# Tuning a minibinder against a MerR-type domain

The target surface covered by this binder combines an aromatic and aliphatic patch, formed by helices and an N-terminal loop, with flanking arginines. It belongs to an HTH merR-type domain-containing protein from Verrucomicrobiaceae. The binder is a 66-residue miniprotein with three helices. However plausible they look, all structures and binding effects described here are computed predictions, not measurements.

Target sequence: MNSELPLYEPDTEATYQLDIVARLTGISSQTILRYQEQGLIRGTDLDDEAVHTLRRIEHLRQTCEANISGLKLILDLMNQVERLKSELRSQH

Starting binder: MSFEEEIIEDSRRAMELAEKRGASEEEKDRIYMAFFVMMKMVVEGKYDPEEQKRRYREFRRRFEEL

In silico complex, binder last:
């Protein structure tokens, strides 16, 4: 069953209520809103990308003590790496 | 505990298990998002409550087989 986990088909328009995100991520609603205001997560909607970013932020906070500026830099680099990896898979 | 709390606790266990198994970041992202989809379906009440529970438990059963 390894490849048959109920795959979330990317509905590119899926958004999640703040309450759902807060409860599943363990990040308070107040903190999530602050991350949006600080530009750590893009946009006003909590979409799949926002959820992925929140997961990465909490992982980084658990492994290192970074301020907002440091988090932004790390997230930008991780996004660049993911984009490059995606491009490599498209080329082989 | 409520069904929603069950989903939340299950997601934490699933992520801990995936981490211990050395799952790839891509697999962990996929698992994480599956719980968000399940929770969204439950909170939004899109399906009959008993059907929602059945769908979720089928999803969880497959996950526990890993």
């Amino acid at each position: 069953m390894n490849s048959e986990l109920p795959l979330y088909e990317p509905d590119t328009e899926a958004t999640y209520q703040l309450d759902i995100v807060a409860r599943l991520t363990g990040i308070s609603s107040q903190t999530i809103l602050r991350y949006q205001e600080q530009g750590l997560i893009r946009g006003t909607d909590l979409d799949d990308e926002a959820v992925h970013t929140l997961r990465r932020i909490e992982h980084l906070r658990q492994t290192c003590e970074a301020n907002i500026s440091g988090l932004k830099l790390i997230l930008d680099l991780m996004n660049q790496v993911e984009r490059l990896k995606s491009e490599l898979r498209s080329q082989h | 505990m409520s069904f929603e709390e069950e989903i939340i606790e299950d997601s934490r266990r699933a992520m801990e298990l995936a981490e211990k198994r050395g799952a790839s970041e891509e697999e962990k992202d996929r698992i994480y998002m599956a719980f968000f989809v399940m929770m969204k379906m439950v909170v939004e009440g899109k399906y009959d409550p008993e059907e929602q529970k059945r769908r979720y438990r089928e999803f969880r059963r497959r996950f526990e087989e890993l």

At the outset, the binder's second helix lies across the patch, its first helix meets target Arg23, and its third reaches the N-terminal loop. Every mutation is in the binder. Each variant is built on and compared with the reference, meaning the best design so far.

## 1. V37L

Problem: What happens when Val37, in the binder's second helix, becomes leucine?

Solution: V37L is predicted to impair binding severely. Val37 rests against target Tyr8, whereas the variant has no reliable placement on the target. Both residues are hydrophobic, so leucine's extra length or different branching may be the obstacle.

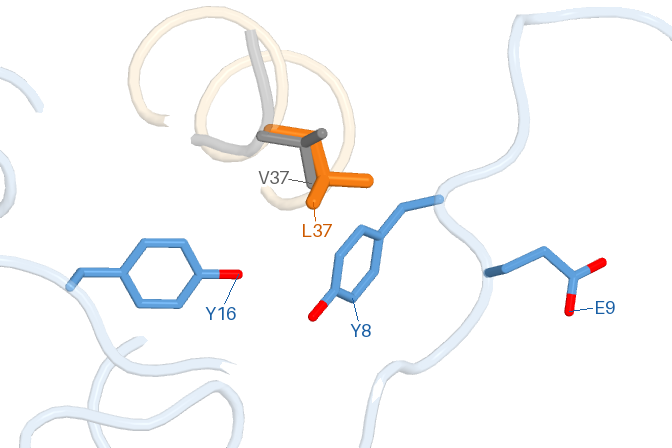
V37L laid onto the reference pose, with the old side chain gray, the new one orange, and target Tyr8, Glu9 and Tyr16 blue. Dashes in these pictures mark polar contacts in a single prediction; only those that persist from model to model count as bonds in the text.

## 2. E5D/S11K

Problem: In the first helix, Glu5 shortens to aspartate and Ser11 becomes lysine. How does the pair fare?

Solution: E5D/S11K scores above the starting design and becomes the reference. Glu5 only grazes target Arg23, but Asp5 forms a salt bridge with it. Ser11 hardly reaches target Leu24, while the longer Lys11 lies against it and hydrogen-bonds to its backbone. Together these gains apparently outweigh a lost salt bridge between binder Asp29 and target Arg56.

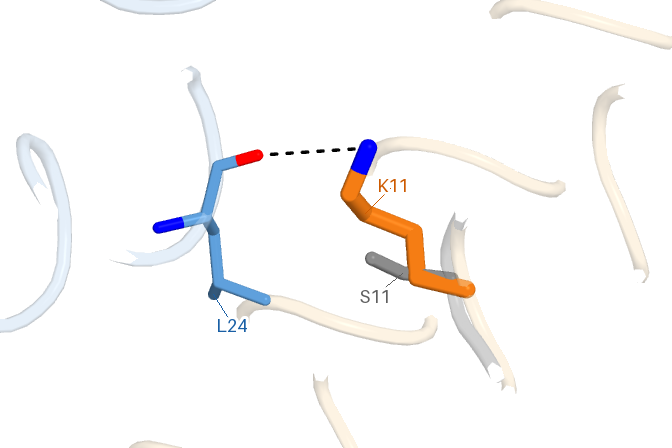
S11K beside target Leu24.

## 3. R30A/F35Q

Problem: What follows from changing Arg30 to alanine and Phe35 to glutamine in the second helix?

Solution: R30A/F35Q scores far below the reference, with no dependable bound arrangement. Arg30 merely brushes target Asn2, as Phe35 does target Leu24, so their contacts do not explain a loss this large.

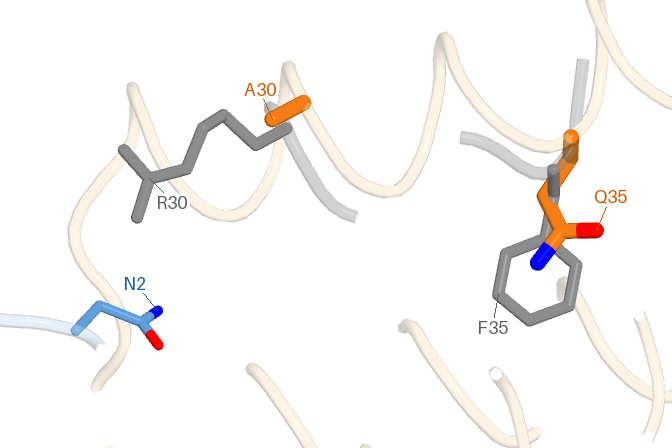
R30A/F35Q, shown with target Asn2.

## 4. E4K/K46M

Problem: Glu4 in the first helix becomes lysine, and Lys46 in a binder loop becomes methionine. What is the effect?

Solution: E4K/K46M is predicted to impair binding. Glu4 leans on target Arg23 and pairs with its charge; Lys4 makes no lasting contact, plausibly because both are positive. Position 46 has no stable target contact either way, making the charge reversal the likelier, though unproven, cause.

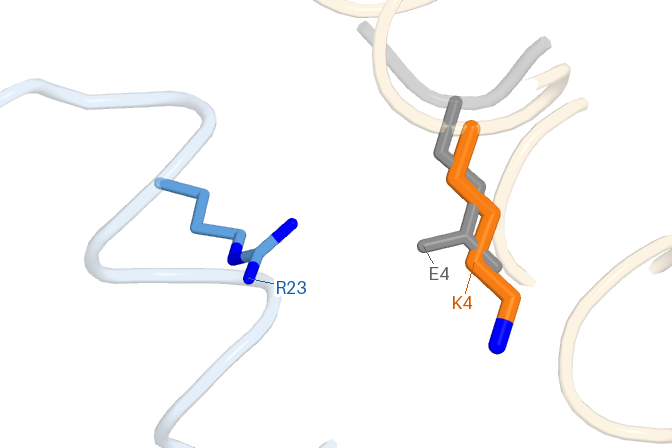
E4K, shown with target Arg23.

## 5. Y32Q

Problem: How does the design respond when glutamine replaces the aromatic Tyr32 of the second helix?

Solution: Y32Q is predicted to improve binding and is carried forward. Tyr32 sits against target Val51 and Arg55, while Gln32 keeps only Val51. Meanwhile, binder Glu25 gains a backbone hydrogen bond to target Arg55, and binder Asp29 regains its salt bridge with target Arg56. Removing the bulky ring may let these polar partners settle together.

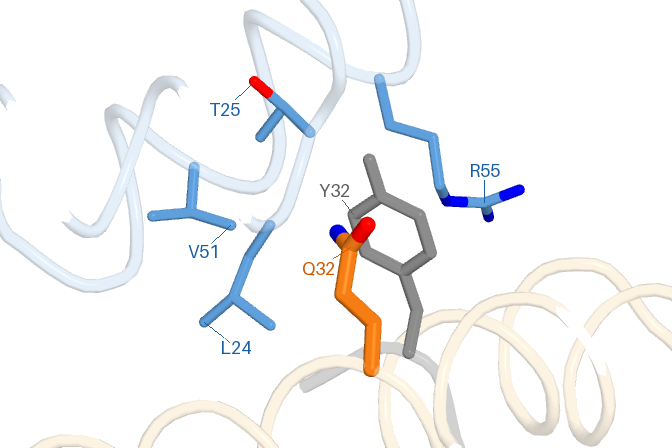
Y32Q among target Leu24, Thr25, Val51 and Arg55.

## 6. M33E

Problem: What does glutamate do in place of Met33, midway along the second helix?

Solution: M33E scores far below the reference. Met33 nestles among target Tyr16, Asp48, Val51 and His52, and the variant yields no trustworthy complex. Burying a carboxylate there would probably be costly, especially beside the target's negative Asp48.

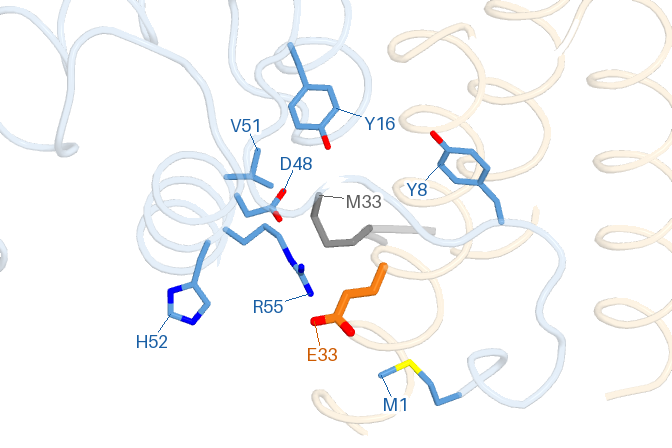
M33E with target residues including Tyr16, Asp48, Val51 and His52.

## 7. F35L/V43N

Problem: Suppose Phe35 becomes leucine and Val43 becomes asparagine, both in the second helix. What results?

Solution: F35L/V43N is predicted to impair binding greatly, leaving the binder's position uncertain. Val43 makes a hydrophobic contact with target Ile20 that polar asparagine may serve poorly. Phe35 only skims target Leu24, but both variants that replace it fare badly, so it may also matter.

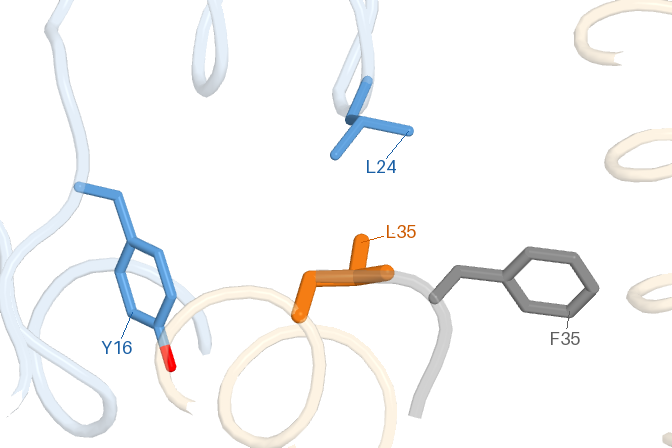
F35L laid onto the reference pose, with target Tyr16 and Leu24.

## 8. I8E

Problem: How does exchanging Ile8 of the first helix for glutamate turn out?

Solution: I8E scores far below the reference. Ile8 lies along target Arg23, and although glutamate could in principle pair with that arginine, no convincing bound structure emerges. This position seems to need a nonpolar surface against arginine's hydrocarbon stem.

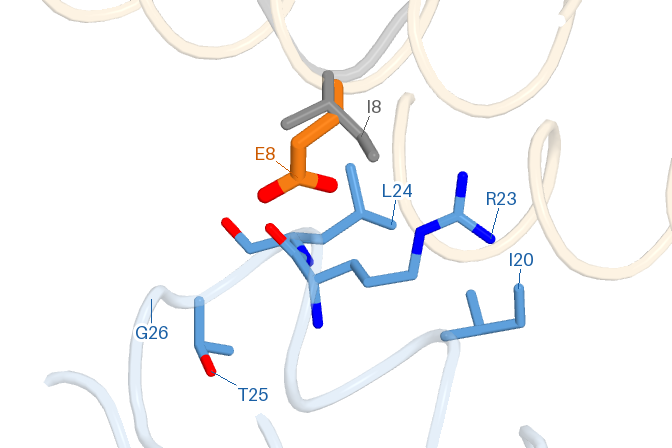
I8E laid onto the reference pose, near target Ile20, Arg23 and Leu24.

## 9. D29W/A34V

Problem: In the second helix, Asp29 becomes tryptophan and Ala34 becomes valine. What should we expect?

Solution: D29W/A34V is predicted to impair binding sharply, and the variant cannot be placed reliably. Asp29 touches target His52 and forms salt bridges with target Arg55 and Arg56, which tryptophan cannot do. Ala34 has no persistent target contact in this reference. Lost charge pairing is a plausible cause, as is added bulk at either site.

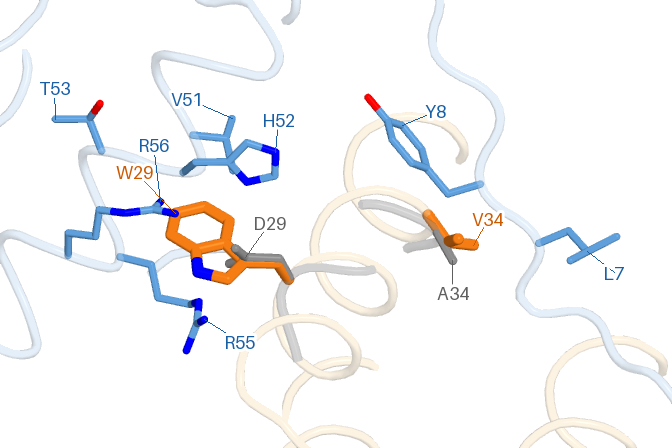
D29W/A34V laid onto the reference pose, with target Leu7, Tyr8, His52, Arg55 and Arg56.

## 10. F59M

Problem: What happens if methionine stands in for Phe59 in the third helix?

Solution: F59M scores far below the reference, with no well-defined binding mode. Phe59 rests on target Pro6. Aromatic rings stack well against proline, and flexible methionine may lose that fit or support the binder's own helices less well.

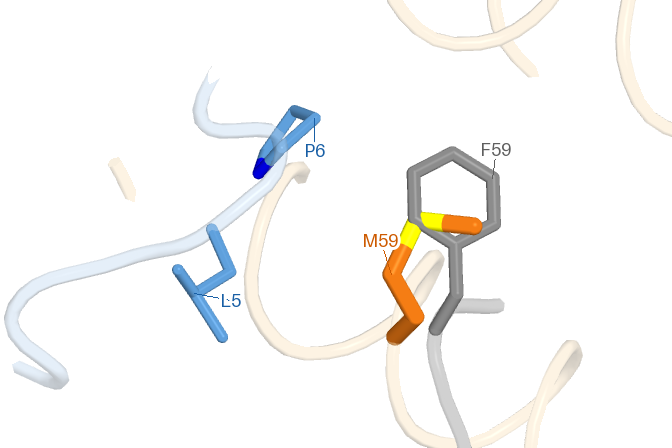
F59M laid onto the reference pose, beside target Leu5 and Pro6.

## 11. E4I/R30T

Problem: Isoleucine replaces Glu4 in the first helix, and threonine replaces Arg30 in the second. How do they fare?

Solution: E4I/R30T is predicted to impair binding severely, giving no credible complex. Isoleucine cannot keep Glu4's salt bridge with target Arg23, while Arg30 has no consistent target contact to lose. Both newcomers are beta-branched and might also strain their helices, but their effects cannot be separated.

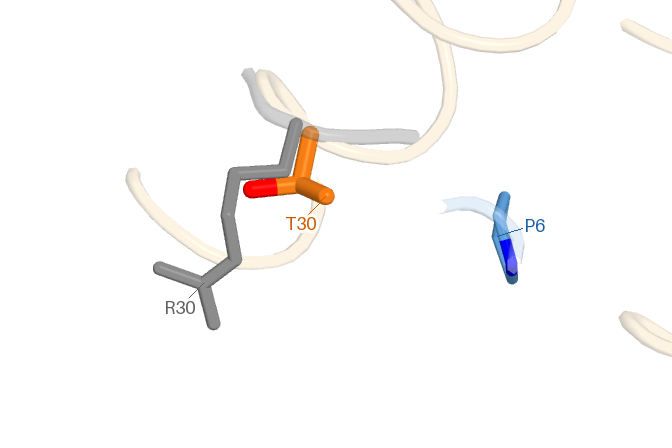
R30T laid onto the reference pose, with target Pro6.

## 12. I8V/F63V

Problem: What comes of placing valine at both Ile8 in the first helix and Phe63 in the third?

Solution: I8V/F63V scores above the reference and replaces it. Val8 preserves the nonpolar contact with target Arg23. Phe63 has no regular target contact, and Val63 just grazes target Leu7. Binder Arg62 also gains a hydrogen bond to the backbone of target Pro6. The smaller side chains may let the third helix sit differently, though neither mutation can be credited alone.

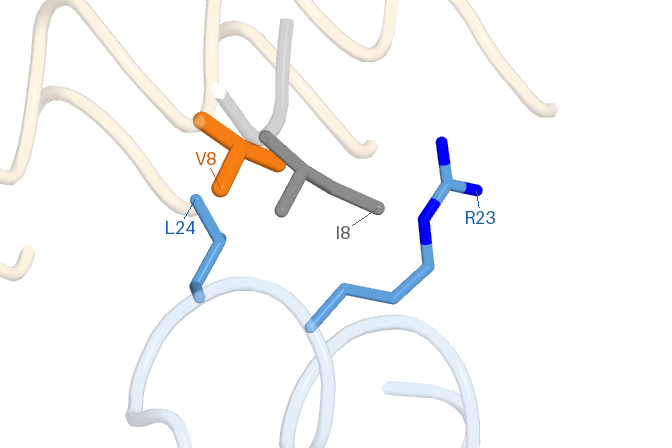
I8V beside target Arg23 and Leu24.

## 13. E25I/V37E

Problem: Within the second helix, Glu25 becomes isoleucine and Val37 becomes glutamate. What is the net effect?

Solution: E25I/V37E is predicted to impair binding greatly, and the binder shifts. Glu25's salt bridge and backbone hydrogen bond to target Arg55 give way to a faint touch on target Arg56. Glu37 still meets target Tyr8 and adds a hydrogen bond to target Tyr16, but lies near the target's negative Asp48. Repulsion and lost pairing probably outweigh that new bond.

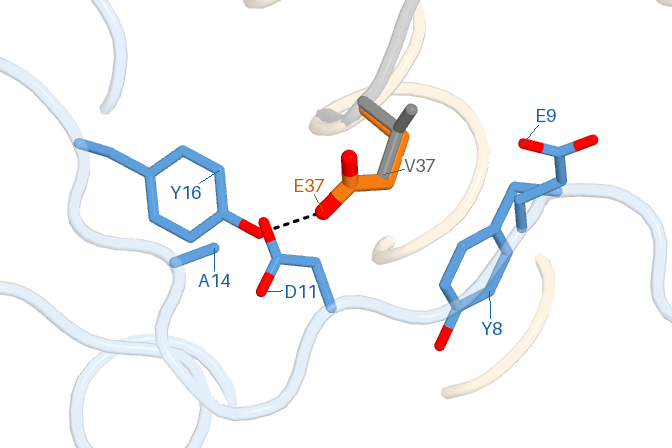
V37E with target residues including Tyr8, Glu9 and Tyr16.

## 14. L17I/A34G

Problem: How does the binder respond to isoleucine for Leu17 in the first helix and glycine for Ala34 in the second?

Solution: L17I/A34G scores about level with the reference, which is retained. Neither residue at position 17 engages the target steadily. Ala34 now sits against target Leu7 and Tyr8, whereas glycine scarcely reaches Tyr8. The methyl group's contacts therefore appear dispensable, at least in this pairing.

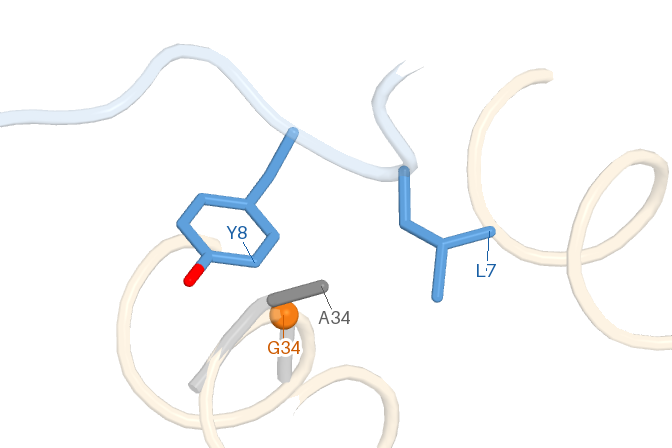
A34G beside target Leu7 and Tyr8.

## 15. E4I/E26Y

Problem: What happens when Glu4 in the first helix becomes isoleucine and Glu26 in the second becomes tyrosine?

Solution: E4I/E26Y scores below the reference. Glu4's salt bridge and packing with target Arg23 dwindle to a marginal contact, and binder Phe36 loses target Ile20. Position 26 has no firm target contact before or after. Every variant lacking Glu4 loses ground, which suggests its charge matters, although each carries another mutation.

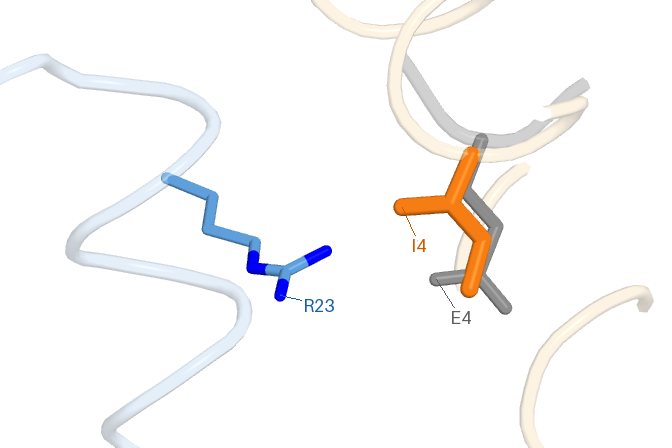
E4I, shown with target Arg23.

## 16. K11E

Problem: What does reversing the charge of Lys11, in the first helix, do?

Solution: K11E is predicted to impair binding severely. Lys11 lies against target Leu24 and donates a hydrogen bond to its backbone, which a carboxylate cannot do. The binder adopts a different pose, with Glu11 pairing with target Arg55. That salt bridge apparently fails to compensate for leaving the original arrangement.

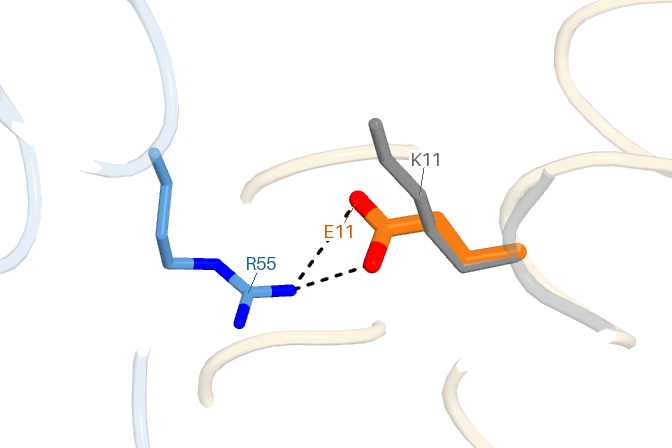
K11E with target Arg55, the reference binder laid onto the variant's pose.

## 17. A34V/R62K

Problem: Ala34 in the second helix grows to valine, and Arg62 in the third becomes lysine. What follows?

Solution: A34V/R62K is predicted to impair binding. Val34 keeps target Leu7 but trades target Tyr8 for Leu5. Arg62 touches target Leu7 and hydrogen-bonds to the backbone of target Pro6, whereas Lys62 only brushes Pro6. Binder Phe36 also loses target Ile20. Lysine's shorter reach may be responsible, but valine's bulk could contribute.

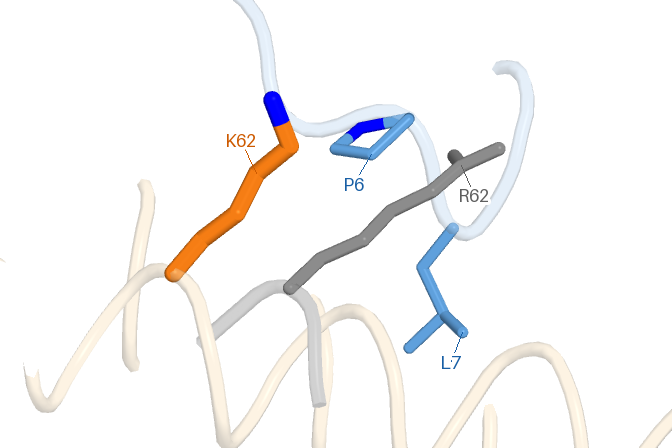
R62K beside target Pro6 and Leu7.

## 18. R30M

Problem: How does methionine perform in place of Arg30 in the second helix?

Solution: R30M leaves predicted binding essentially unchanged and is not carried forward. Arg30 lightly touches target Tyr8, while Met30 settles against target Leu7 and Tyr8 without evident benefit. Arginine itself thus seems unnecessary here, so its lost charge is unlikely to explain the earlier R30A and R30T variants.

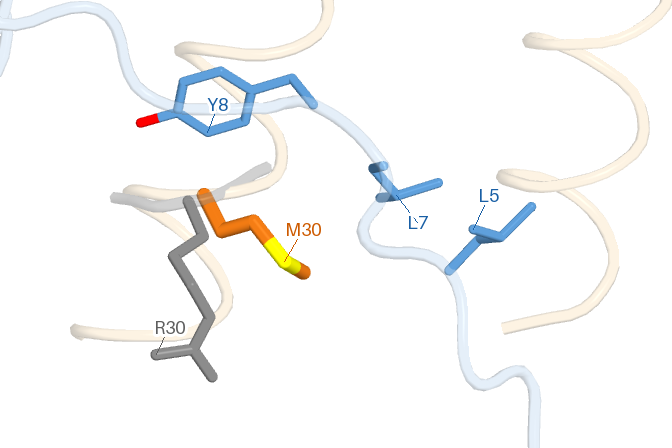
R30M near target Leu5, Leu7 and Tyr8.

## What this target wants from a binder

The best design is variant 12, which carries E5D/I8V/S11K/Y32Q/F63V. It scores far above the starting binder, and its interface is predicted with confidence.

Final binder: MSFEDEIVEDKRRAMELAEKRGASEEEKDRIQMAFFVMMKMVVEGKYDPEEQKRRYREFRRRVEEL

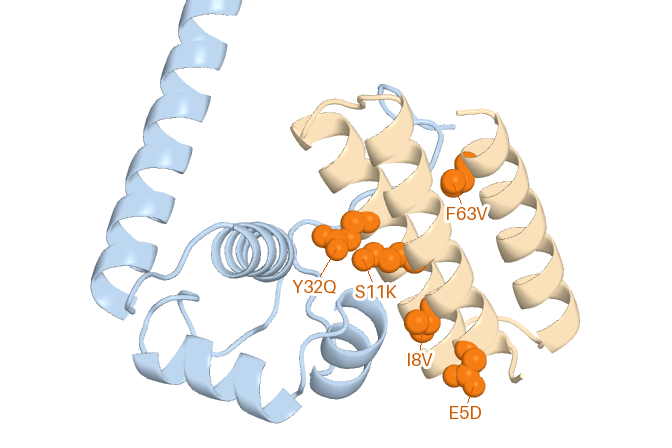
The final complex, with the target pale blue, the binder pale orange, and side chains that differ from the start as orange spheres.

The predictions favor a hydrophobic face on the binder's second helix. Met33 fits among target Tyr8, Tyr16, Asp48, Val51 and His52, compact Val37 meets target Tyr8, and Val43 meets target Ile20. Binder Phe36, Met39 and Lys40 complete this face, though no variant tests them. At binder position 32, glutamine is preferred to tyrosine.

Around that core, they favor acidic binder residues facing the arginines: Glu4 and Asp5 for target Arg23, and Glu25 and Asp29 for target Arg55. Binder position 8 calls for an aliphatic side chain, despite its arginine neighbor. Long hydrogen-bond donors, binder Lys11 and Arg62, reach the target backbone at Leu24 and Pro6 respectively, and aromatic binder Phe59 meets the target's N-terminal loop. Several of these preferences rest on paired mutations and remain tentative.

The predictions disfavor glutamate at binder positions 8, 11 and 33, and they argue for caution even with conservative hydrophobic swaps, such as leucine at 37 or methionine at 59.